Mutating a minibinder against an archaeal PUA-like domain protein

The target was the rRNA small subunit methyltransferase F RNA-binding PUA-like domain-containing protein from Candidatus Woesearchaeota archaeon.

Target sequence: MKILNSRDKKHIMQLLKEQFGFSADLDYVFLMNTNNRIYLANRSIEKIDMQKMRIDTLGLYFGELYNNALRLSIEGAQLIAKHAEKNIVPLNKEQMLEWVTGNDISCTEQHDGFVIVTWEKDVLGCGKTKNGTLFNYVSKSRKLAVVNI

Starting binder: DNFREIFELGAGDDDDDDDDDGDLIVRIKRNKDTGKVRINIRFPNGKEIEVFFEHMSRITALLYVQRQIRENDDNEKALKEVQKEILKLIKERQ

Predicted starting complex, target first:
């Protein structure tokens, strides 16, 4: 786990702007692990010895950096959704049921890329559209979801 | 202090919890004044998660819990119970 410098933080903020139209500020310390997962922590963390703290208790898992693109976690999508201006895909009720069970959704109108998925007022997480399919990026589990990147 | 429970899994005690460290326990609470959500998860191996989120919906909180269970315990029974609650909430909306 390492603290990202201002250049790396600016890179992440630029991806948020390009992918989701997000231009508000994220006043957090950005952390990244060896699997390119990004965590957001309060600024007070810079004063504390971090070797004793767990990632989950210390900060918000925000997303994963993959091939110069940012895939958001559920909580990351929740954090930025109110100021996101593009690539937001609202589901209908039938699509919501498929999403909850971890299934991919037919979505012929969306350009390829990462999207924030919603149902009514709820933020459901981040998906990726490719060739008319919205992929559900719930972690690979027994039978509930398939992650395809 | 003003947190109210909105979901609980594994905390039933009709069968007294004698020396059963293997239980998965999930509690989701919401502060009625601020909307802040607190999620506590204790896994059978003793790992614990406590997290707070601002203004998270009940459905979004349950999806978060589902992910944590898949990643840490892969407990199919618990995953179905969480899914059942999500489906119930979807059906309750008109």
């Amino acid at each position: 786990m390492k603290i990202l410098n201002s250049r790396d933080k600016k890179h992440i903020m630029q991806l948020l702007k390009e992918q989701f139209g997000f231009s508000a500020d994220l006043d957090y310390v950005f952390l990244m692990n060896t699997n390119n997962r990004i965590y957001l922590a309060n600024r007070s963390i810079e004063k504390i010895d971090m070797q004793k703290m767990r990632i989950d208790t210390l900060g918000l898992y925000f997303g994963e950096l993959y091939n110069n693109a940012l895939r958001l976690s559920i909580e990351g999508a929740q954090l930025i959704a109110k100021h996101a201006e593009k690539n937001i895909v609202p589901l209908n009720k039938e699509q919501m049921l498929e999403w909850v069970t971890g299934n991919d959704i037919s979505c012929t109108e969306q350009h390829d890329g990462f999207v924030i998925v919603t149902w009514e007022k709820d933020v459901l997480g981040c998906g990726k559209t490719k060739n008319g399919t919205l992929f559900n990026y719930v972690s690979k589990s027994r039978k509930l979801a398939v992650v395809n990147i | 202090d003003n947190f109210r429970e909105i979901f609980e899994l594994g905390a039933g005690d009709d069968d007294d919890d004698d020396d059963d460290d293997g239980d998965l326990i999930v509690r989701i609470k919401r502060n009625k004044d601020t909307g802040k959500v607190r999620i506590n998860i204790r896994f059978p191996n003793g790992k614990e998660i406590e997290v707070f989120f601002e203004h998270m919906s009940r459905i979004t909180a349950l999806l978060y819990v589902q992910r944590q269970i898949r990643e840490n315990d892969d407990n199919e029974k618990a995953l179905k119970e969480v899914q059942k609650e999500i489906l119930k909430l979807i059906k309750e909306r008109q």

All structures and binding outcomes here were predicted by computation, and none was measured.

1. The first design carried R70I and L87T. In binder helix 1, R70 had rested against target V138, while L87 in helix 2 had grazed target L97 and V100. The predicted effect on binding was neutral, so the starting design remained the running best. I70 touched target V138 and R142, and binder R67 lost its salt bridge to target E75, suggesting that neither this bridge nor R70 was essential.

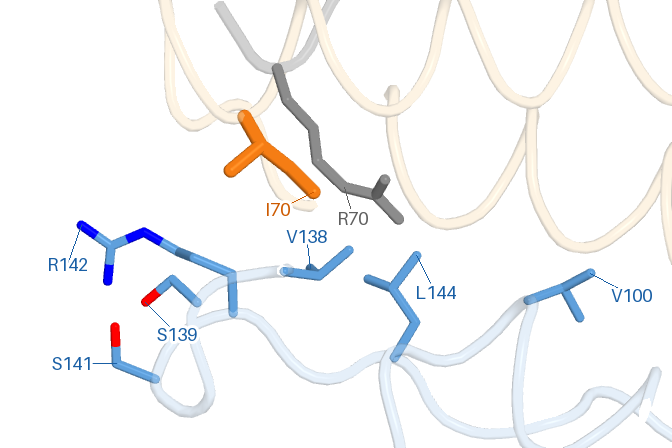
R70I near target V138 and R142, with the old side chain gray, the new one orange and target residues blue. Dashes in these pictures mark polar contacts in a single prediction; the discussion ignores those that don't recur across predictions.

2. M56Y and S57N changed a binder loop, and R67N changed helix 1. M56 had packed against target E75 and Q78, S57 had hydrogen-bonded to target D122, and R67 had paired with E75. The mutations made predicted binding far worse. The binder shifted, Y56 found no lasting contact, and both asparagines only brushed the target. Losing these attachments together probably explained the fall.

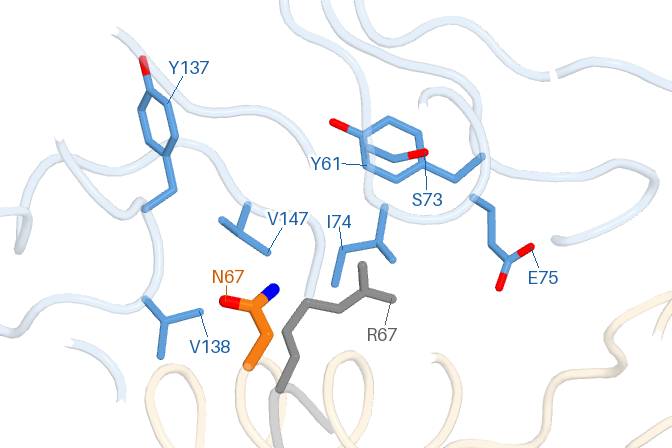
R67N near target I74, E75 and Y137.

3. M56R, R70Q and L87Q replaced the methionine on target E75 and Q78, the arginine on V138 and the leucine near L97. Predicted binding dropped sharply. R56 hydrogen-bonded to target Q78 and Q87 met target L97, but the binder moved, and its H55 and T60 lost their hydrogen bonds. The new contacts apparently could not offset that displacement.

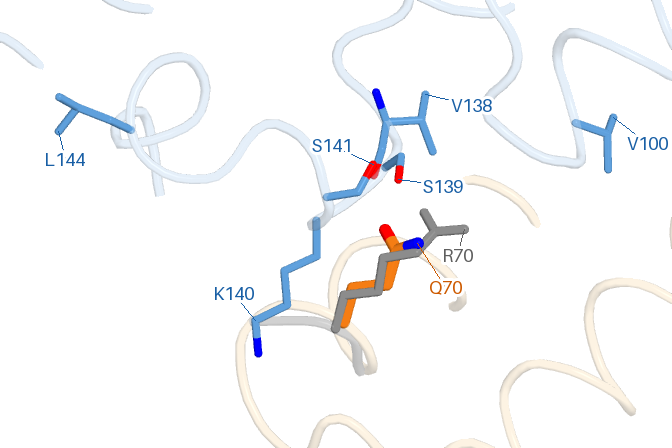
R70Q near target V138 and S139.

4. Next came F52E and I90V. F52 in strand 4 had made no stable target contact, whereas I90 in helix 2 had sat against target K93, M96, L97 and W119. Computationally this looked like an upgrade, and it became the running best. E52 also stayed out of the interface, and the smaller V90 kept all those partners but L97. The contacts did not explain the gain.

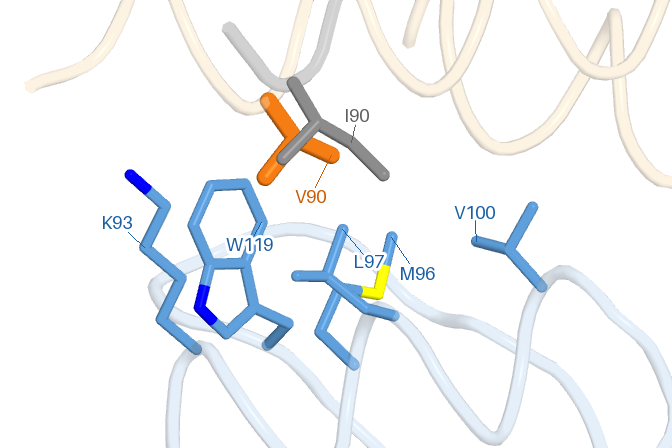
I90V beside target K93, M96, L97 and W119.

5. R67I, L79K and V90L were made on this new background, where R67 touched target I74, L79 grazed target L144, and V90 met target K93, M96 and W119. The predicted effect was strongly negative. The binder could not be placed reliably on the target, so no particular contact could be blamed.

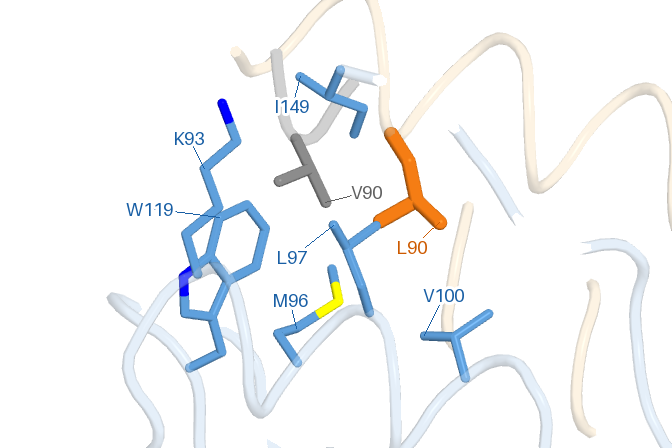
V90L with target M96, L97 and W119.

6. S57N and R67L altered the serine bonded to target D122 and the arginine lying against target I74. The pair made modelled binding much worse. N57 still bonded to D122 and added a bond to the target K121 backbone, while L67 only skimmed I74. Weaker packing at binder position 67 may have mattered, although the larger residue at 57 could also have carried a cost.

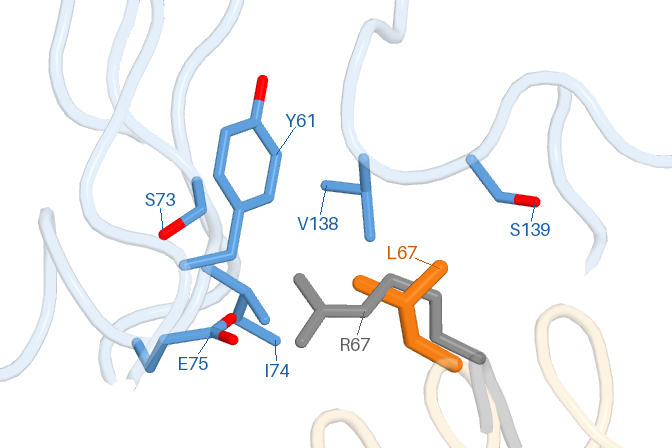
R67L near target I74, V138 and S139.

7. This design combined F53M, R70D and K91N. F53 in strand 4 had covered target L60 and E75, R70 had touched target V138, and K91 had grazed target K93 and I149. Predicted binding rose, giving a new running best. M53 kept the old partners and also reached target Q78 and L79, while D70 and N91 made only light contact. Flexible methionine may have fitted this patch better than a rigid ring, though its contribution was not isolated.

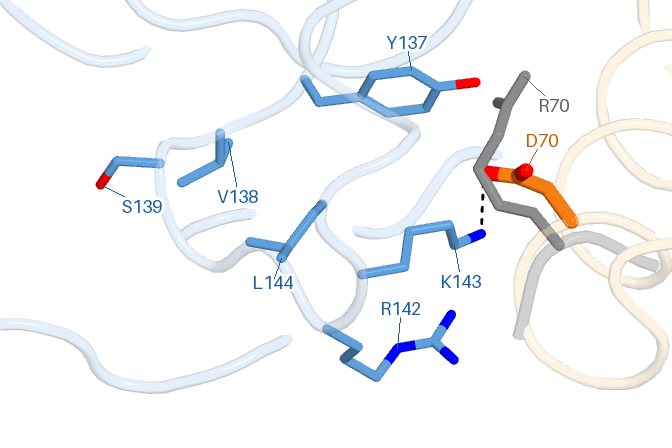
R70D near target Y137, V138 and R142.

8. L63E, Y64L and R67L all lay in helix 1. L63 had packed against target L124, Y64 against target E75, and R67 against target I74 and Y137, close to the like-charged R71. In the prediction this was a downgrade. E63 formed a salt bridge with target R142, and both new leucines touched I74. The bridge probably did not repay the lost packing on L124 and Y137.

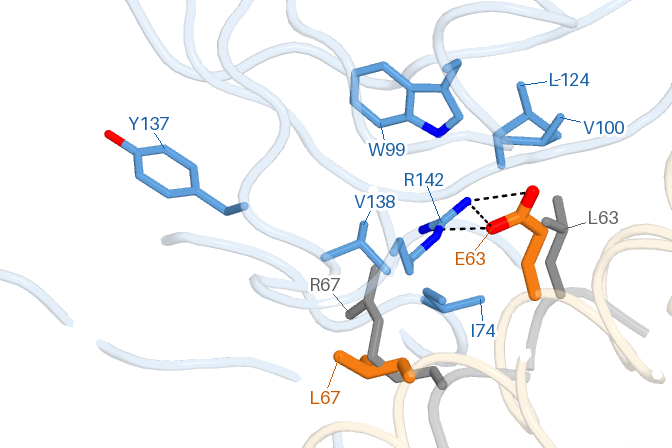
R67L and L63E among target I74, L124, Y137 and R142.

9. E50D shortened a strand 4 side chain that had paired with target R54, and L63F enlarged the leucine on target L124. The computed effect on binding was strongly negative. D50 lost the salt bridge. F63 added target M96, W99 and V100, but binder M53 lost target Q78 and L79. Either the missing bridge or a ring too bulky for proper seating could have been responsible.

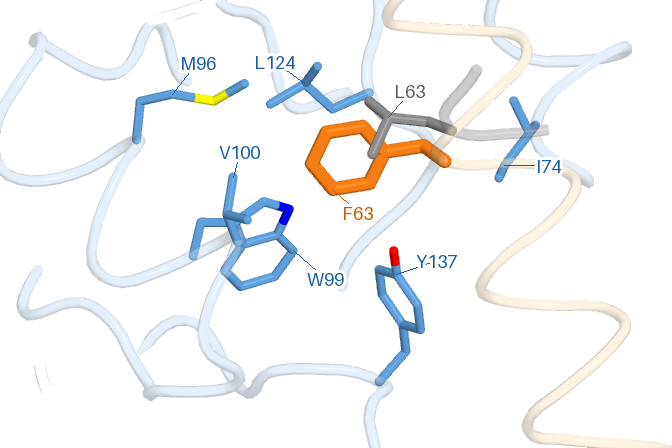
L63F among target M96, W99, V100 and L124.

10. M53H and Y64K replaced the methionine spanning target L60, E75, Q78 and L79, and the tyrosine on E75. They were predicted to make the design bind worse. K64 gained a salt bridge to E75, but H53 no longer reached L79. A polar ring probably suited this leucine-lined patch less well.

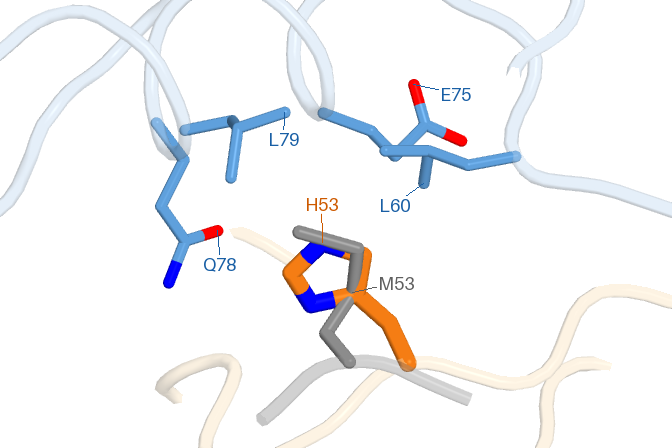
M53H beside target L60, E75, Q78 and L79.

11. H55D in the loop and N91D in helix 2 changed residues in light contact, H55 with target Q78 and N91 with target K93 and L97. Predicted binding stayed level, and neither mutation was kept. D55 bonded to Q78 through its backbone and D91 paired with K93, while binder M56 and R67 lost some packing. The gains and losses may have cancelled.

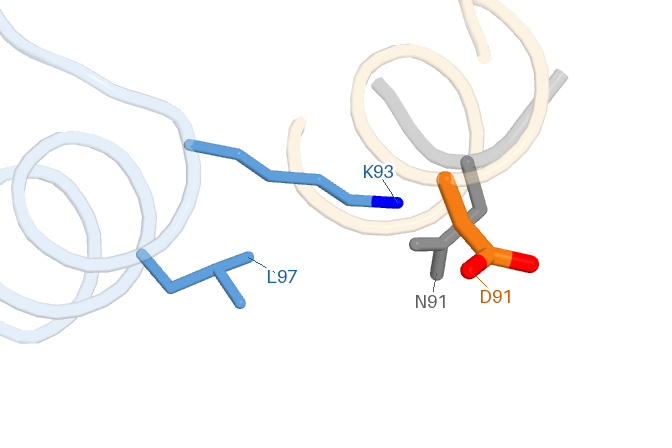
N91D beside target K93 and L97.

12. L63Y, R67W and D70E enlarged helix 1 residues. L63 had touched target L124, R67 had touched target I74 and Y137, and D70 had grazed Y137. The computation indicated a large downgrade. Y63 hydrogen-bonded to target W99, W67 met target Y61 and V138, and E70 bonded to target S139 and S141. However, binder M53, M56 and I59 each lost packing, suggesting that the added bulk disturbed the fit elsewhere.

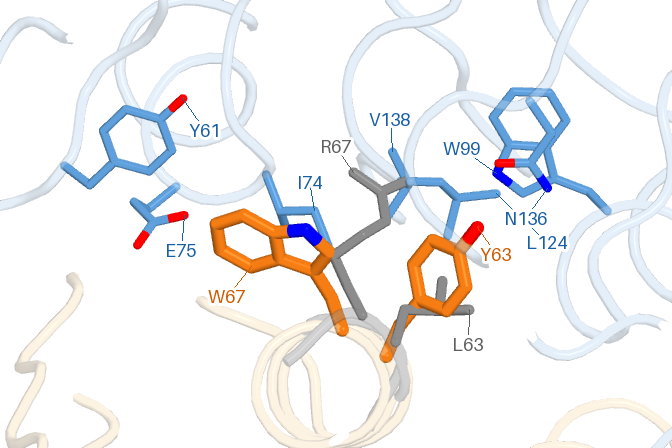
L63Y and R67W among target Y61, I74, W99, L124 and V138.

13. R67K, D70M and R93M came together. R67 and D70 had lain by target Y137, with R67 also on I74, while binder R93, near the chain's end, had packed against target W119 and formed salt bridges with E120 and D122. The predicted effect was negative. K67 kept I74 and M70 reached target V138 and R142, but M93 retained only packing against E120. Removing the positive charge from that acidic patch was a likely cost.

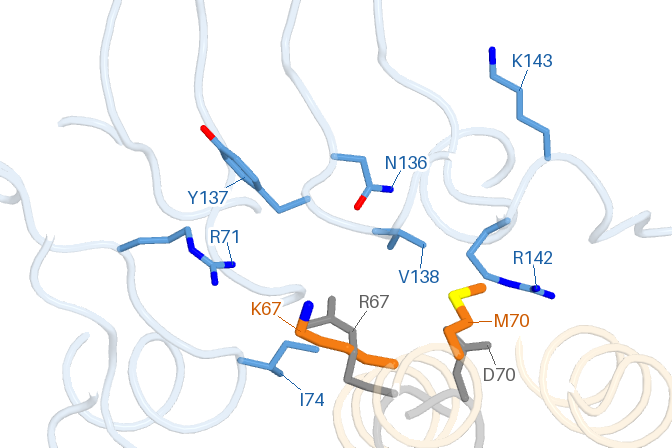
D70M and R67K near target I74, Y137, V138 and R142.

14. S57T, I59S and R67K changed the serine bonded to target D122, the helix 1 isoleucine on target W119 and D122, and the arginine on target I74 and Y137. They made predicted binding far worse. T57 and S59 both bonded to D122 and K67 to the Y137 backbone, but the binder shifted. Hydrogen bonds seemed a poor substitute for nonpolar contact with W119 and I74.

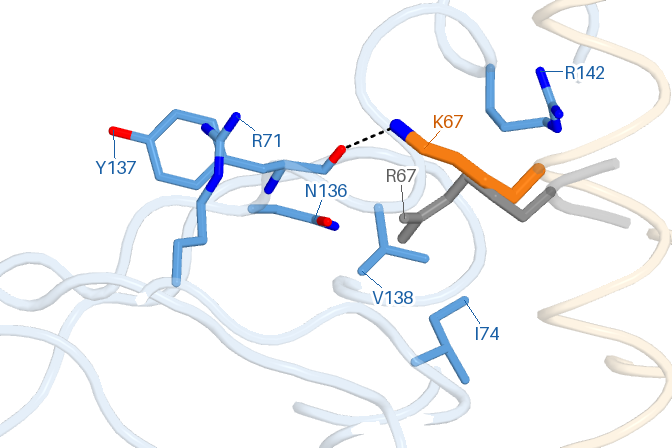
R67K near target R71, I74 and Y137.

15. This design introduced V51L, Q66K and L79M. V51 in strand 4 had just reached target L60, Q66 in helix 1 had brushed target V100, and binder L79 had lacked a lasting contact. Predicted binding rose, and the design became the running best. L51 packed against target L60 and E75, K66 bonded to the V100 backbone, and M79 stayed unengaged. Binder I59 and L63 also gained packing. Slightly longer side chains plausibly closed gaps, though no single mutation could be credited.

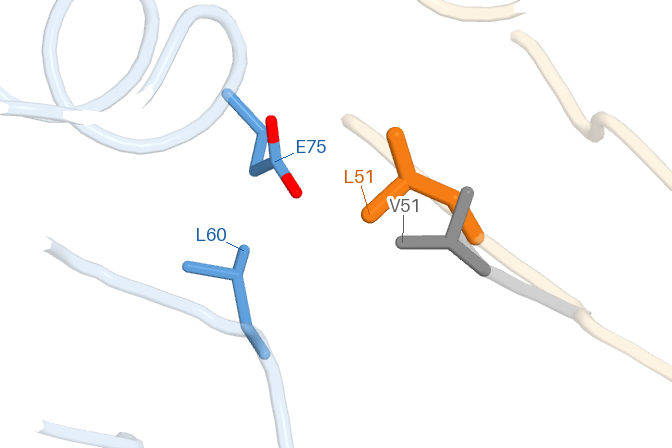
V51L beside target L60 and E75.

16. K47E changed a strand 4 residue with no regular target partner, and D70E lengthened an aspartate that by now hydrogen-bonded to target Y137. Computationally it looked like a wash, and the running best stood. E47 remained unengaged and E70 packed against Y137. Binder Q83 and L87 gained contact with target V100 as L63 and K66 lost it, perhaps an even trade.

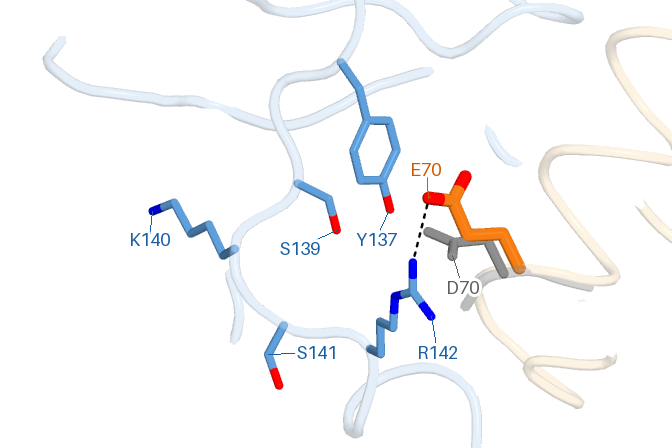
D70E near target Y137 and S139.

17. R67S, Q68M and R93E replaced the arginine on target I74 and Y137, a glutamine grazing target E75, and the arginine paired with target E120 and D122. The predicted effect was strongly negative. The binder moved, S67 and E93 kept only faint contacts, and M68 held none consistently. Placing an acid beside target acids probably hurt, as may the lost packing at position 67.

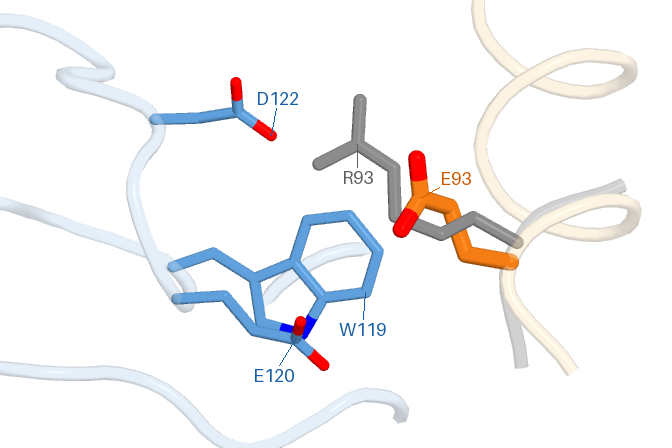
R93E beside target W119, E120 and D122.

The overall best was design 15, which carried V51L, F52E, F53M, Q66K, R70D, L79M, I90V and K91N. It was predicted to bind far better than the start, with a confidently modelled interface.

Final binder: DNFREIFELGAGDDDDDDDDDGDLIVRIKRNKDTGKVRINIRFPNGKEIELEMEHMSRITALLYVKRQIDENDDNEKAMKEVQKEILKLVNERQ

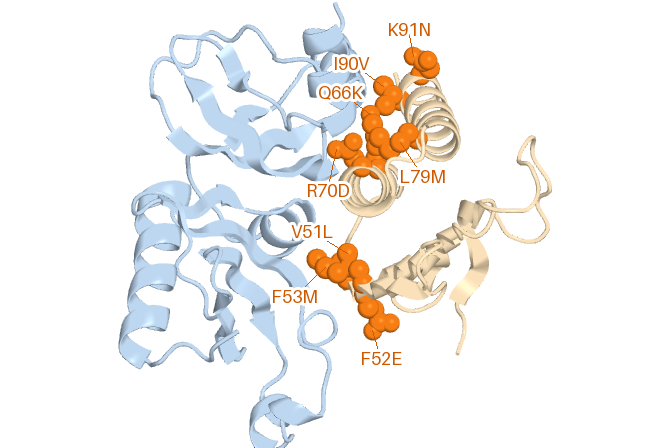
The final complex, with the target pale blue, the binder pale orange and side chains that differ from the start as orange spheres.

The predictions favored medium-sized nonpolar side chains on the target's hydrophobic patches. Binder L51 and M53 covered the area around target L60, while I59, L63, I86 and V90 covered the surface formed by target M96, L97, V100, W119 and L124. Binder M56 and Y64 packed against target E75. Around this packing, the favored design kept a small hydroxyl at 57 for target D122, used T60 and K66 to bond to the target backbone, and placed a positive R93 against target E120 and D122.

The predictions also favored arginine at binder position 67, lying along target I74 and Y137. Every design that replaced it fared worse, even with lysine, though each carried other mutations too. Position 70 was more tolerant, with isoleucine, aspartate and glutamate all appearing in level or improved designs.

Since mutations always came in groups, the changes to avoid were inferences: rings or an acid at 63, polar residues at 53 or 59, replacing M56 or S57, and removing the positive charge at 93. New salt bridges and broader local contact did not improve predicted binding when established packing was lost along the way.